Substitutions in an antibody Fv against UPF0342 protein GK0640

The target is GK0640, a UPF0342 family protein from Geobacillus kaustophilus. The modelled binding site lies almost entirely on helices, where methionines and leucines sit among glutamines and charged residues.

Target sequence: MSEPLHALAKQLEQAIRASEPFQQLKRAYEDVRRDETAYRMFANVRDIQLQLHEKQMRGAAILPDEIEQAQKAMALAQQNEKLARLMALEQQMSMTIAEVQQIAMKPLEELHRSFMEGR

Starting Fv: VH: QVQLQQSGPRLVRPSQTLSLTCAISGDSIDIIGNTYSWIRQSPSRGLEWLGRTSYQFKWFDDYAVSVKSRITVNPDTSRNQFTLQLNSVTPEDTALYYCARGVYLWFLPRETLVYWGQGTLVTVSS VL: QSALTQPASVSGSPGQSITISCTGTSSGVLNYDSVSWYQQHPDKAPKVLLYEGTKRRSGVSSRFSGSKSGNTASLTISGLQAEDQADYHCSSLLGFRYLVFGGGTKLTVL

A model of the two together, with the target as the first chain:
């Protein structure tokens, strides 16, 4: 990476770290980690998702009691304000990073497109 | 076995809203980790992901930047289906539209679209 | 406009092996490798072959295999058969949640 581009990338990293969305997300993670009940709910949902993910990728049927277990765990997690807030903030930050990446890729995409269209 | 059945109009006038429905059989829509996406395909753009709704701690929506101001994807758990609404369409929105069900891990981002609907060719013209 | 680049077409004879590449232009931004491969026959919806770059979906022939090196994922089809003639698409996540497809590769079996 060229030195000017590297310097700008470091400025972008610093801006993200200082941004209100990032600070809110960081605090949301801390809030869940310090709340033993919230953290256990998160871990339970995570484990259920991993189990269902593997079964779905294998093409195995999801059993009725597995659906019931997942629905019960999700209902409890949705009532937890800290987990709900964490998920919303994570989604917001993830989409912001995707938008930044698209902006950075735009010059290369435009160059490639104009070369192919000039054929 | 899981099947996705699409329905909706094949002709929409410019400036109107394109509405499509995807009905799911063989599985419940509210299983943790499931995603419900709309994808369109045209000769000029190939496959283009438009957006998704997914069931995690609650329903979460993600939309492609190119359509974010015009798109809504809604789950309907009572009918076990999800819908696409794309506002203010133009002829550039003419495409073959697919719904798809995928699997996504929130804390380890991966998504694979495992089941697809049959496709609906939508033409936007006067 | 794709963050994933695929060759427009490839061809092979029955019994041969062919490889289709999928190269990302957004390496290093995402800390994971989430590539999937889809096969699409004419007038049909895409069908998933591989996920997570190299893992084969249950029921998919072992003639289909995946590999990854650097910012390139590859789909290899060995023992090429007439029914393999189709379009092949790769996909990946960008920014954790933004799904992107490659431009697609038309495979012709001669």
């Amino acid at each position: 990476m060229s030195e000017p581009l590297h310097a700008l990338a470091k400025q972008l990293e610093q801006a993200i770290r200082a941004s209100e969305p990032f600070q809110q997300l960081k605090r949301a993670y801390e809030d869940v980690r310090r709340d033993e009940t919230a953290y256990r709910m998160f871990a339970n949902v995570r484990d259920i998702q991993l189990q269902l993910h593997e079964k779905q990728m294998r093409g195995a049927a999801i059993l009725p009691d597995e659906i019931e277990q997942a629905q019960k765990a999700m209902a409890l997690a949705q009532q937890n304000e800290k987990l709900a807030r964490l998920m919303a903030l994570e989604q917001q930050m993830s989409m912001t990073i995707a938008e930044v990446q698209q902006i950075a890729m735009k010059p290369l995409e435009e160059l490639h497109r104009s070369f192919m269209e000039g054929r | 076995q899981v099947q996705l059945q699409q329905s909706g109009p094949r002709l929409v006038r410019p400036s109107q809203t394109l509405s499509l429905t995807c009905a799911i059989s063989g599985d419940s829509i509210d299983i943790i980790g499931n995603t419900y996406s709309w994808i369109r395909q045209s000769p000029s753009r190939g496959l283009e992901w438009l957006g998704r709704t997914s069931y995690q701690f609650k329903w979460f929506d993600d939309y492609a930047v190119s359509v974010k101001s015009r798109i809504t994807v809604n789950p309907d758990t009572s009918r076990n289906q999800f819908t696409l609404q794309l506002n203010s369409v133009t002829p550039e929105d003419t495409a073959l539209y697919y719904c798809a069900r995928g699997v996504y891990l929130w804390f380890l981002p991966r998504e694979t679209l495992v089941y697809w609907g049959q496709g609906t060719l939508v033409t936007v013209s006067s | 406009q794709s963050a994933l680049t695929q060759p427009a077409s490839v061809s092979g004879s029955p019994g041969q092996s062919i490889t289709i590449s999928c190269t990302g232009t957004s390496s290093g931004v995402l800390n994971y490798d989430s590539v999937s491969w889809y096969q699409q026959h004419p007038d049909k919806a895409p069908k998933v072959l591989l996920y997570e770059g190299t893992k084969r979906r249950s029921g998919v022939s072992s003639r289909f295999s995946g590999s990854k090196s650097g910012n390139t994922a590859s789909l290899t089809i060995s023992g090429l058969q007439a029914e393999d003639q189709a379009d092949y698409h790769c996909s990946s996540l960008l920014g954790f949640r933004y799904l992107v497809f490659g431009g697609g590769t038309k495979l012709t079996v001669l």

All structures and binding outcomes here are computational estimates, and none has been measured. Binder residues are marked HC (heavy chain) or LC (light chain), and unmarked residues belong to the target. Numbering runs sequentially along each chain rather than following an antibody scheme. Each candidate is built on the best design so far, the current lead, and compared with it.

1. With HC I32F/L105A/W106F and LC L99H, predicted binding goes up. In CDR-H1, HC Phe32 keeps isoleucine's contacts with Gln49, Ala70 and Met74 and also reaches Leu52. In CDR-H3, the small HC Ala105 gives up Leu50 and His53 and only grazes Gln49. HC Phe106 loses Phe42, Leu86 and Glu90, keeps Met87, and gains a backbone hydrogen bond to Gln49. Next door, HC Phe107 moves from Arg46 and Leu50 to Leu86 and Met87, while HC Leu108 takes over Leu50. LC position 99 makes no lasting contact in either form. Smaller side chains may let CDR-H3 settle differently, but no single substitution can take the credit. All four carry forward.

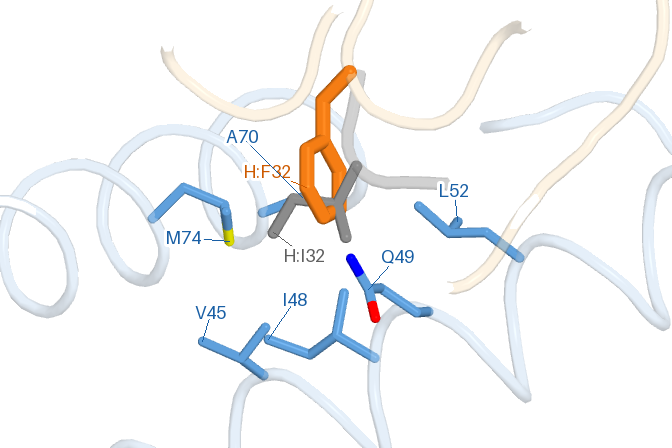
HC I32F near Gln49, Leu52, Ala70 and Met74, with the old side chain in gray, the new one in orange and target residues in blue. Throughout, dashed lines are the polar contacts of just the one model drawn; the description keeps to bonds found in a majority of the models.

2. When LC Y51K is applied, contact with the target is expected to weaken sharply. The framework residue LC Tyr51 rests against His53 and Met57 and hydrogen-bonds to Glu54. With lysine there, the Fv cannot be placed reliably on the target. Lysine could in principle pair with Glu54, but its flexible, charged chain is probably a poor replacement for a flat ring against methionine. The current lead stays.

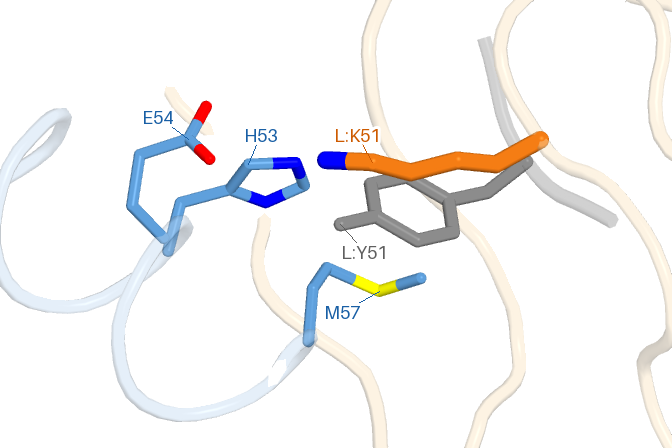
LC Y51K beside His53, Glu54 and Met57.

3. The binder with HC D30N/F60L is predicted to bind less avidly than the current lead. HC Asn30 brushes Gln71, where aspartate had no regular partner. In CDR-H2, HC Leu60 keeps phenylalanine's contact with Met87 but no longer reaches Gln91. Elsewhere, new packing on Val45 and Met74 comes with lost contacts at Ala70 and Gln78, and HC Gln56 loses its hydrogen bond to Gln49. That wider rearrangement may be the cost, though it cannot be pinned on either substitution. The pair is dropped.

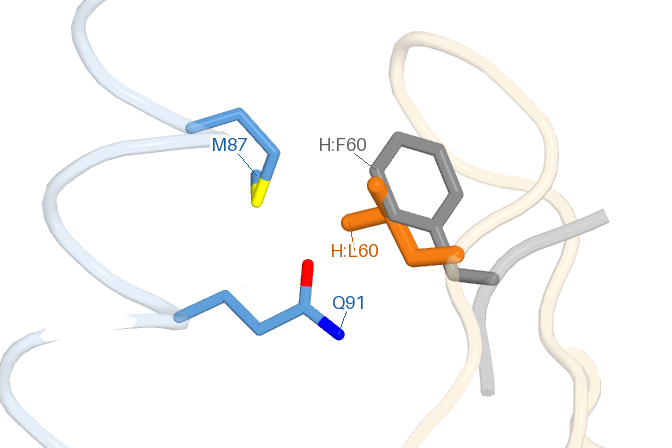
HC F60L with Met87 and Gln91.

4. With HC F57L/F60L/A105L/F106W, computed binding stays about where it was. In CDR-H2, HC Leu57 retains Met74, Gln78 and Met87, adding Ala77 and a backbone hydrogen bond to Gln78, while HC Leu60 keeps only Gln91. The restored HC Leu105 again covers Gln49, Leu50 and His53, and HC Trp106 adds Val45 and Leu83. However, HC Phe107 leaves Leu86 and Met87, and HC Leu108 leaves Leu50. Gains and losses plausibly cancel, and the current lead is unchanged.

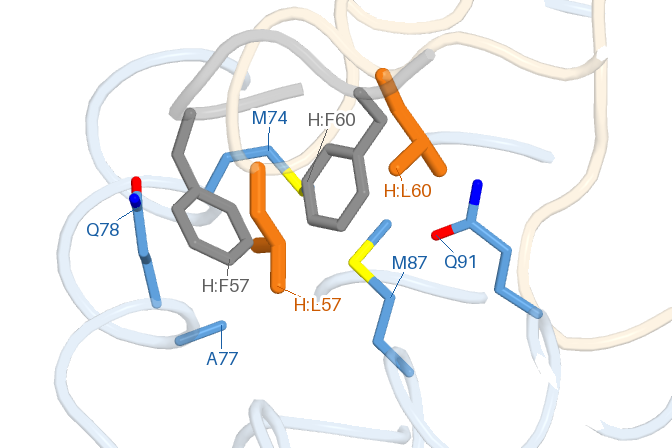
HC F57L/F60L with Met74, Ala77, Gln78, Met87 and Gln91.

5. When HC F32T is applied, the modelled grip on the target should persist largely unchanged. Threonine keeps Met74 and gives up the ring's contacts with Leu52 and Ala70, but it hydrogen-bonds to Gln49 in place of packing against it. This patch offers both an amide and nonpolar surface, which may explain why a small polar residue does about as well as an aromatic one. The current lead keeps HC Phe32.

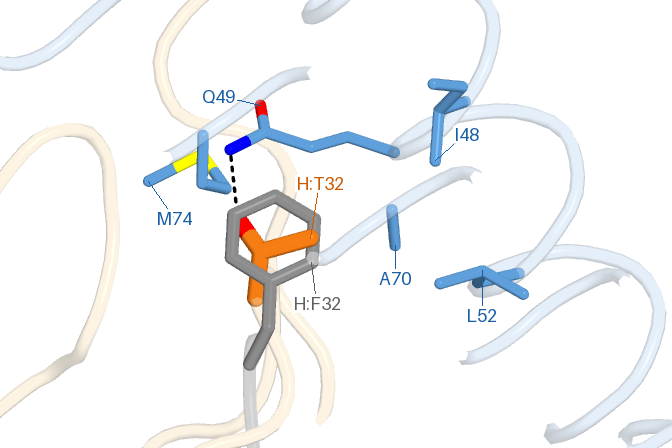
HC F32T among Gln49, Leu52, Ala70 and Met74.

6. The binder with HC Y104F/A105L and LC Y32S is expected to bind about as avidly as the current lead. HC Phe104 makes a backbone hydrogen bond to Gln49 that tyrosine did not, and HC Leu105 extends alanine's light touch into packing on Gln49, Leu50 and His53. LC position 32 stays out of the interface. Meanwhile, HC Gln56 loses its bond to Gln49, and contacts with Ala70 and Ala98 lapse. Local gains again seem to be offset elsewhere, and nothing carries forward.

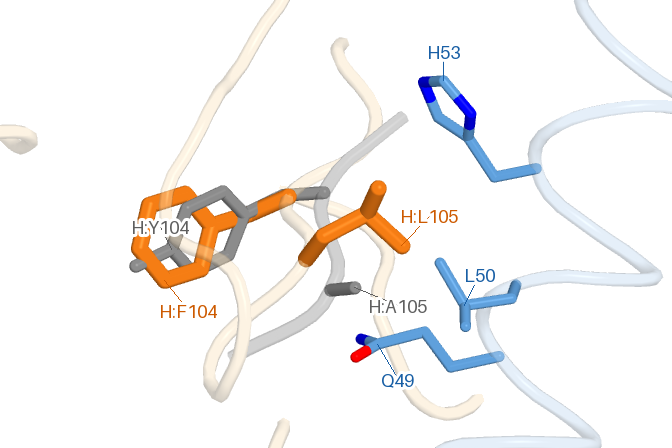
HC Y104F/A105L with Gln49, Leu50 and His53.

7. With HC T35S, predicted binding rises. Neither threonine nor serine at this CDR-H1 position holds a contact with the target, so direct contacts do not explain the gain. Farther away, LC Glu52 hydrogen-bonds to His53, LC Arg57 bonds to the backbone of Gln56, and LC Leu94 meets Ile97. LC Tyr51 loses its bond to Glu54, and HC Arg110 leaves Leu50. Removing a methyl group may subtly change how the loops sit. This candidate becomes the current lead.

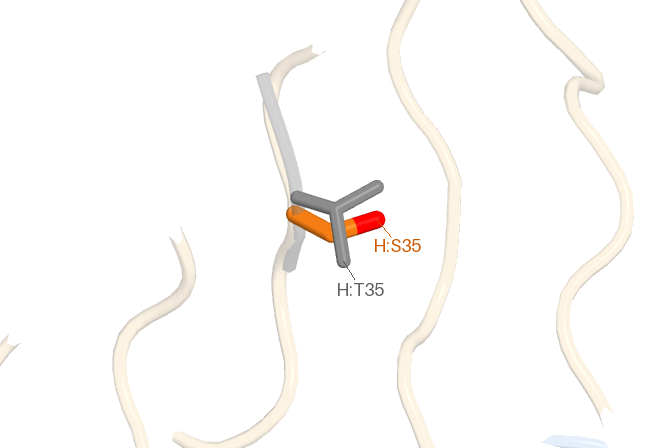
HC T35S, with no target residue close enough to draw.

8. When LC Y51K is applied to this new lead, predicted binding weakens greatly. Once more, no dependable bound arrangement emerges. Here LC Tyr51 contacts only Met57, so losing a hydrogen bond to Glu54 is unlikely to be the shared cause. The ring's packing, or the penalty of putting a charge in its place, fits both results better. Tyrosine is retained.

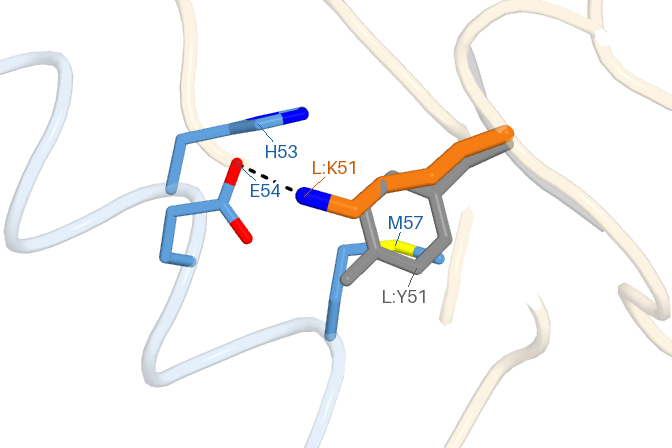
LC Y51K with His53, Glu54 and Met57.

9. The binder with HC F60L and LC G53A is predicted to bind slightly more avidly than the current lead. HC Phe60 now contacts only Met87, and leucine preserves that nonpolar pairing, so unlike in candidate 3 it has no Gln91 contact to lose. LC position 53, in CDR-L2, has no stable target partner before or after. LC Tyr51 regains its bond to Glu54 as LC Glu52 loses its bond to His53. Such exchanges do not clearly account for the small gain. Both substitutions are kept.

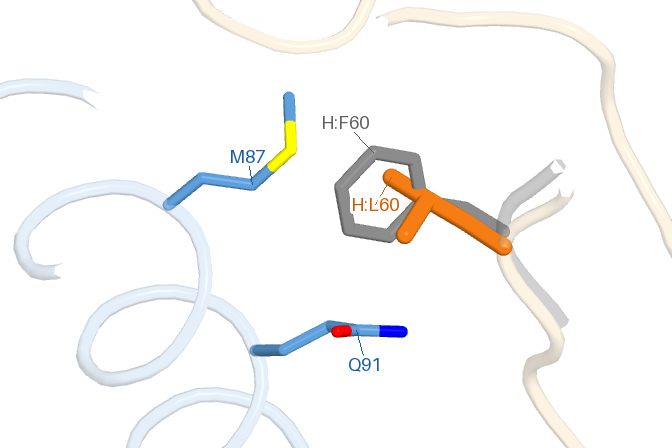
HC F60L beside Met87 and Gln91.

10. With LC G95L/R97Q, computed binding falls steeply. In the current lead, these CDR-L3 residues converge on Ser94. LC Gly95 makes a backbone hydrogen bond to it, while LC Arg97 bonds to it, lies against it and forms a salt bridge with Glu90. The candidate yields no trustworthy complex. Glutamine lacks the charge for that bridge, and leucine may crowd or distort the loop, so either or both could be responsible. Neither is kept.

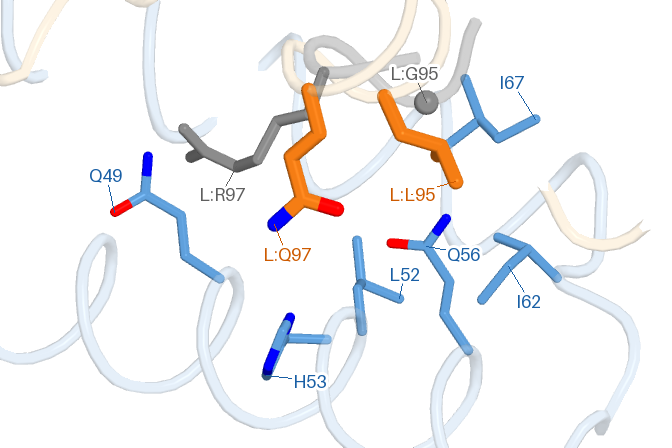
LC G95L/R97Q, with the old binder laid onto the new pose and Gln49, Leu52, His53, Gln56, Ile62 and Ile67 drawn.

11. When LC Y32S is applied alone, binding is expected to remain much the same. Neither side chain at this CDR-L1 position steadily engages the target, which probably explains why the ring is dispensable. Other contacts shift, with HC Asn34 bonding to Gln56 and packing lost at Leu50 and Ala98, to little net effect. The current lead stands.

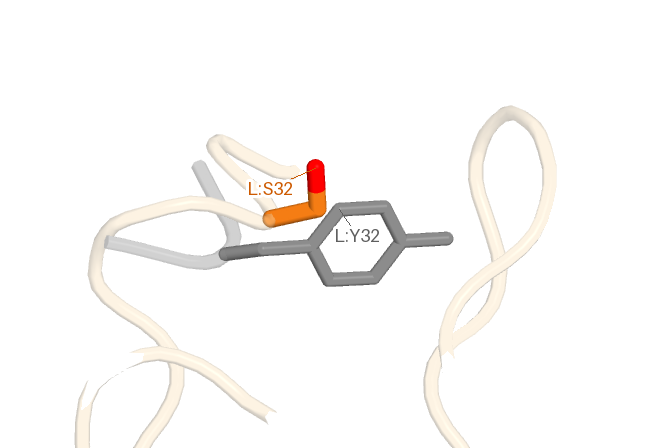
LC Y32S, with no target residue near enough to show.

12. The binder with HC D30N/P109N and LC T54S is predicted to bind more avidly than the current lead. HC Asn30 gains a glancing contact with Gln71, and the other two positions remain without a regular target partner. In CDR-H3, HC Val103 gains Met57, and HC Phe107 and HC Leu108 close on Gln49, while HC Arg110 leaves Leu50 and His53. Replacing a rigid proline may let the loop fit better, but that change is not isolated. HC D30N also appears in the less favorable candidate 3, so its own value is uncertain. All three carry forward.

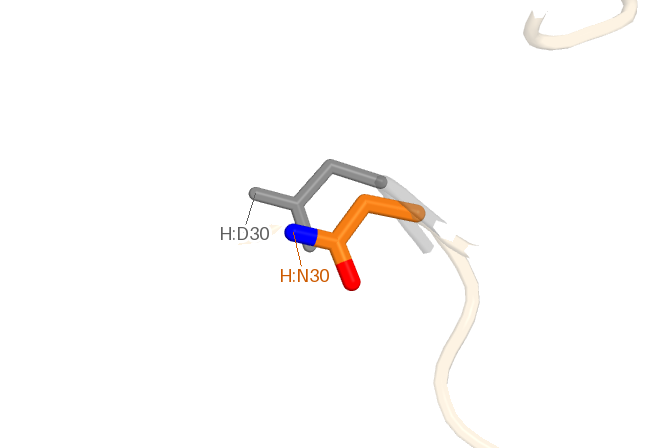
HC D30N, with no target residue within drawing distance.

13. With HC V103Y/F107E, predicted binding goes down by a wide margin. HC Tyr103 keeps valine's contacts with Gln56 and Met57 but loses His53. HC Glu107 retains the packing and backbone hydrogen bond at Gln49, yet abandons Phe42, Val45, Arg46, Met74 and Met87. A carboxylate is costly to bury in such a largely nonpolar patch, and no salt bridge to Arg46 appears. That is a likely cause, although the bulkier tyrosine may contribute. The pair is dropped.

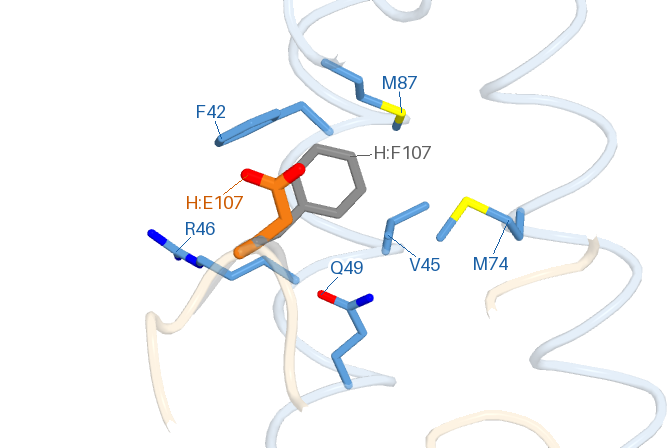
HC F107E among Phe42, Val45, Arg46, Gln49, Met74 and Met87.

14. When HC F57S is applied, modelled binding should strengthen slightly. Serine still touches Met74 and Ala75 but gives up the ring's packing on Gln78 and Met87. Its neighbor HC Gln56 gains a backbone hydrogen bond to Gln78, and HC Asn34 bonds to the target's Gln56. These polar contacts may just outweigh the lost packing. The substitution is kept.

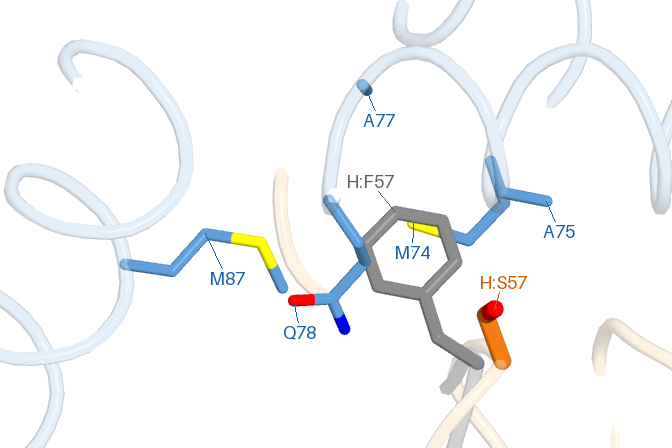
HC F57S with Met74, Ala75, Gln78 and Met87.

Candidate 14 is the best design overall and is predicted to bind far better than the starting Fv. It carries HC D30N/I32F/T35S/F57S/F60L/L105A/W106F/P109N and LC G53A/T54S/L99H.

Final Fv: VH: QVQLQQSGPRLVRPSQTLSLTCAISGDSINIFGNSYSWIRQSPSRGLEWLGRTSYQSKWLDDYAVSVKSRITVNPDTSRNQFTLQLNSVTPEDTALYYCARGVYAFFLNRETLVYWGQGTLVTVSS VL: QSALTQPASVSGSPGQSITISCTGTSSGVLNYDSVSWYQQHPDKAPKVLLYEASKRRSGVSSRFSGSKSGNTASLTISGLQAEDQADYHCSSLLGFRYHVFGGGTKLTVL

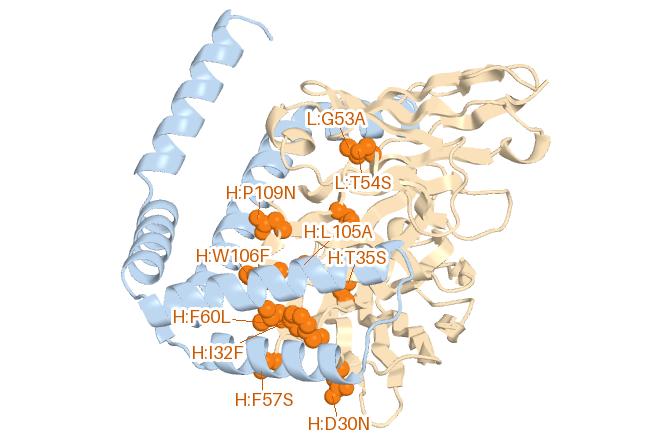
The whole final complex, with the target in pale blue, the binder in pale orange and side chains that differ from the start as orange spheres.

For this target, the predictions favor a nonpolar CDR-H3 whose backbone hydrogen-bonds to Gln49. HC Phe107 covers the patch around Phe42, Val45, Met74 and Met87, flanked by HC Phe106 and HC Leu108. Met57 is met by HC Val103, HC Thr112, HC Val114 and the aromatic ring of LC Tyr51. At Ser94, the favored designs keep the compact LC Gly95 and the hydrogen-bonding LC Arg97, while the framework residues HC Lys68 and HC Glu92 form salt bridges with Glu99 and Arg113, respectively.

The predictions are more permissive elsewhere. HC position 32 accepts phenylalanine or threonine, HC position 35 favors serine over threonine, and HC position 57 slightly favors serine over phenylalanine. Candidates that restore leucine at HC position 105 show no net benefit. The clearest thing to avoid is lysine at LC position 51. The predictions also strongly disfavor HC V103Y/F107E and LC G95L/R97Q, each tested only as a pair.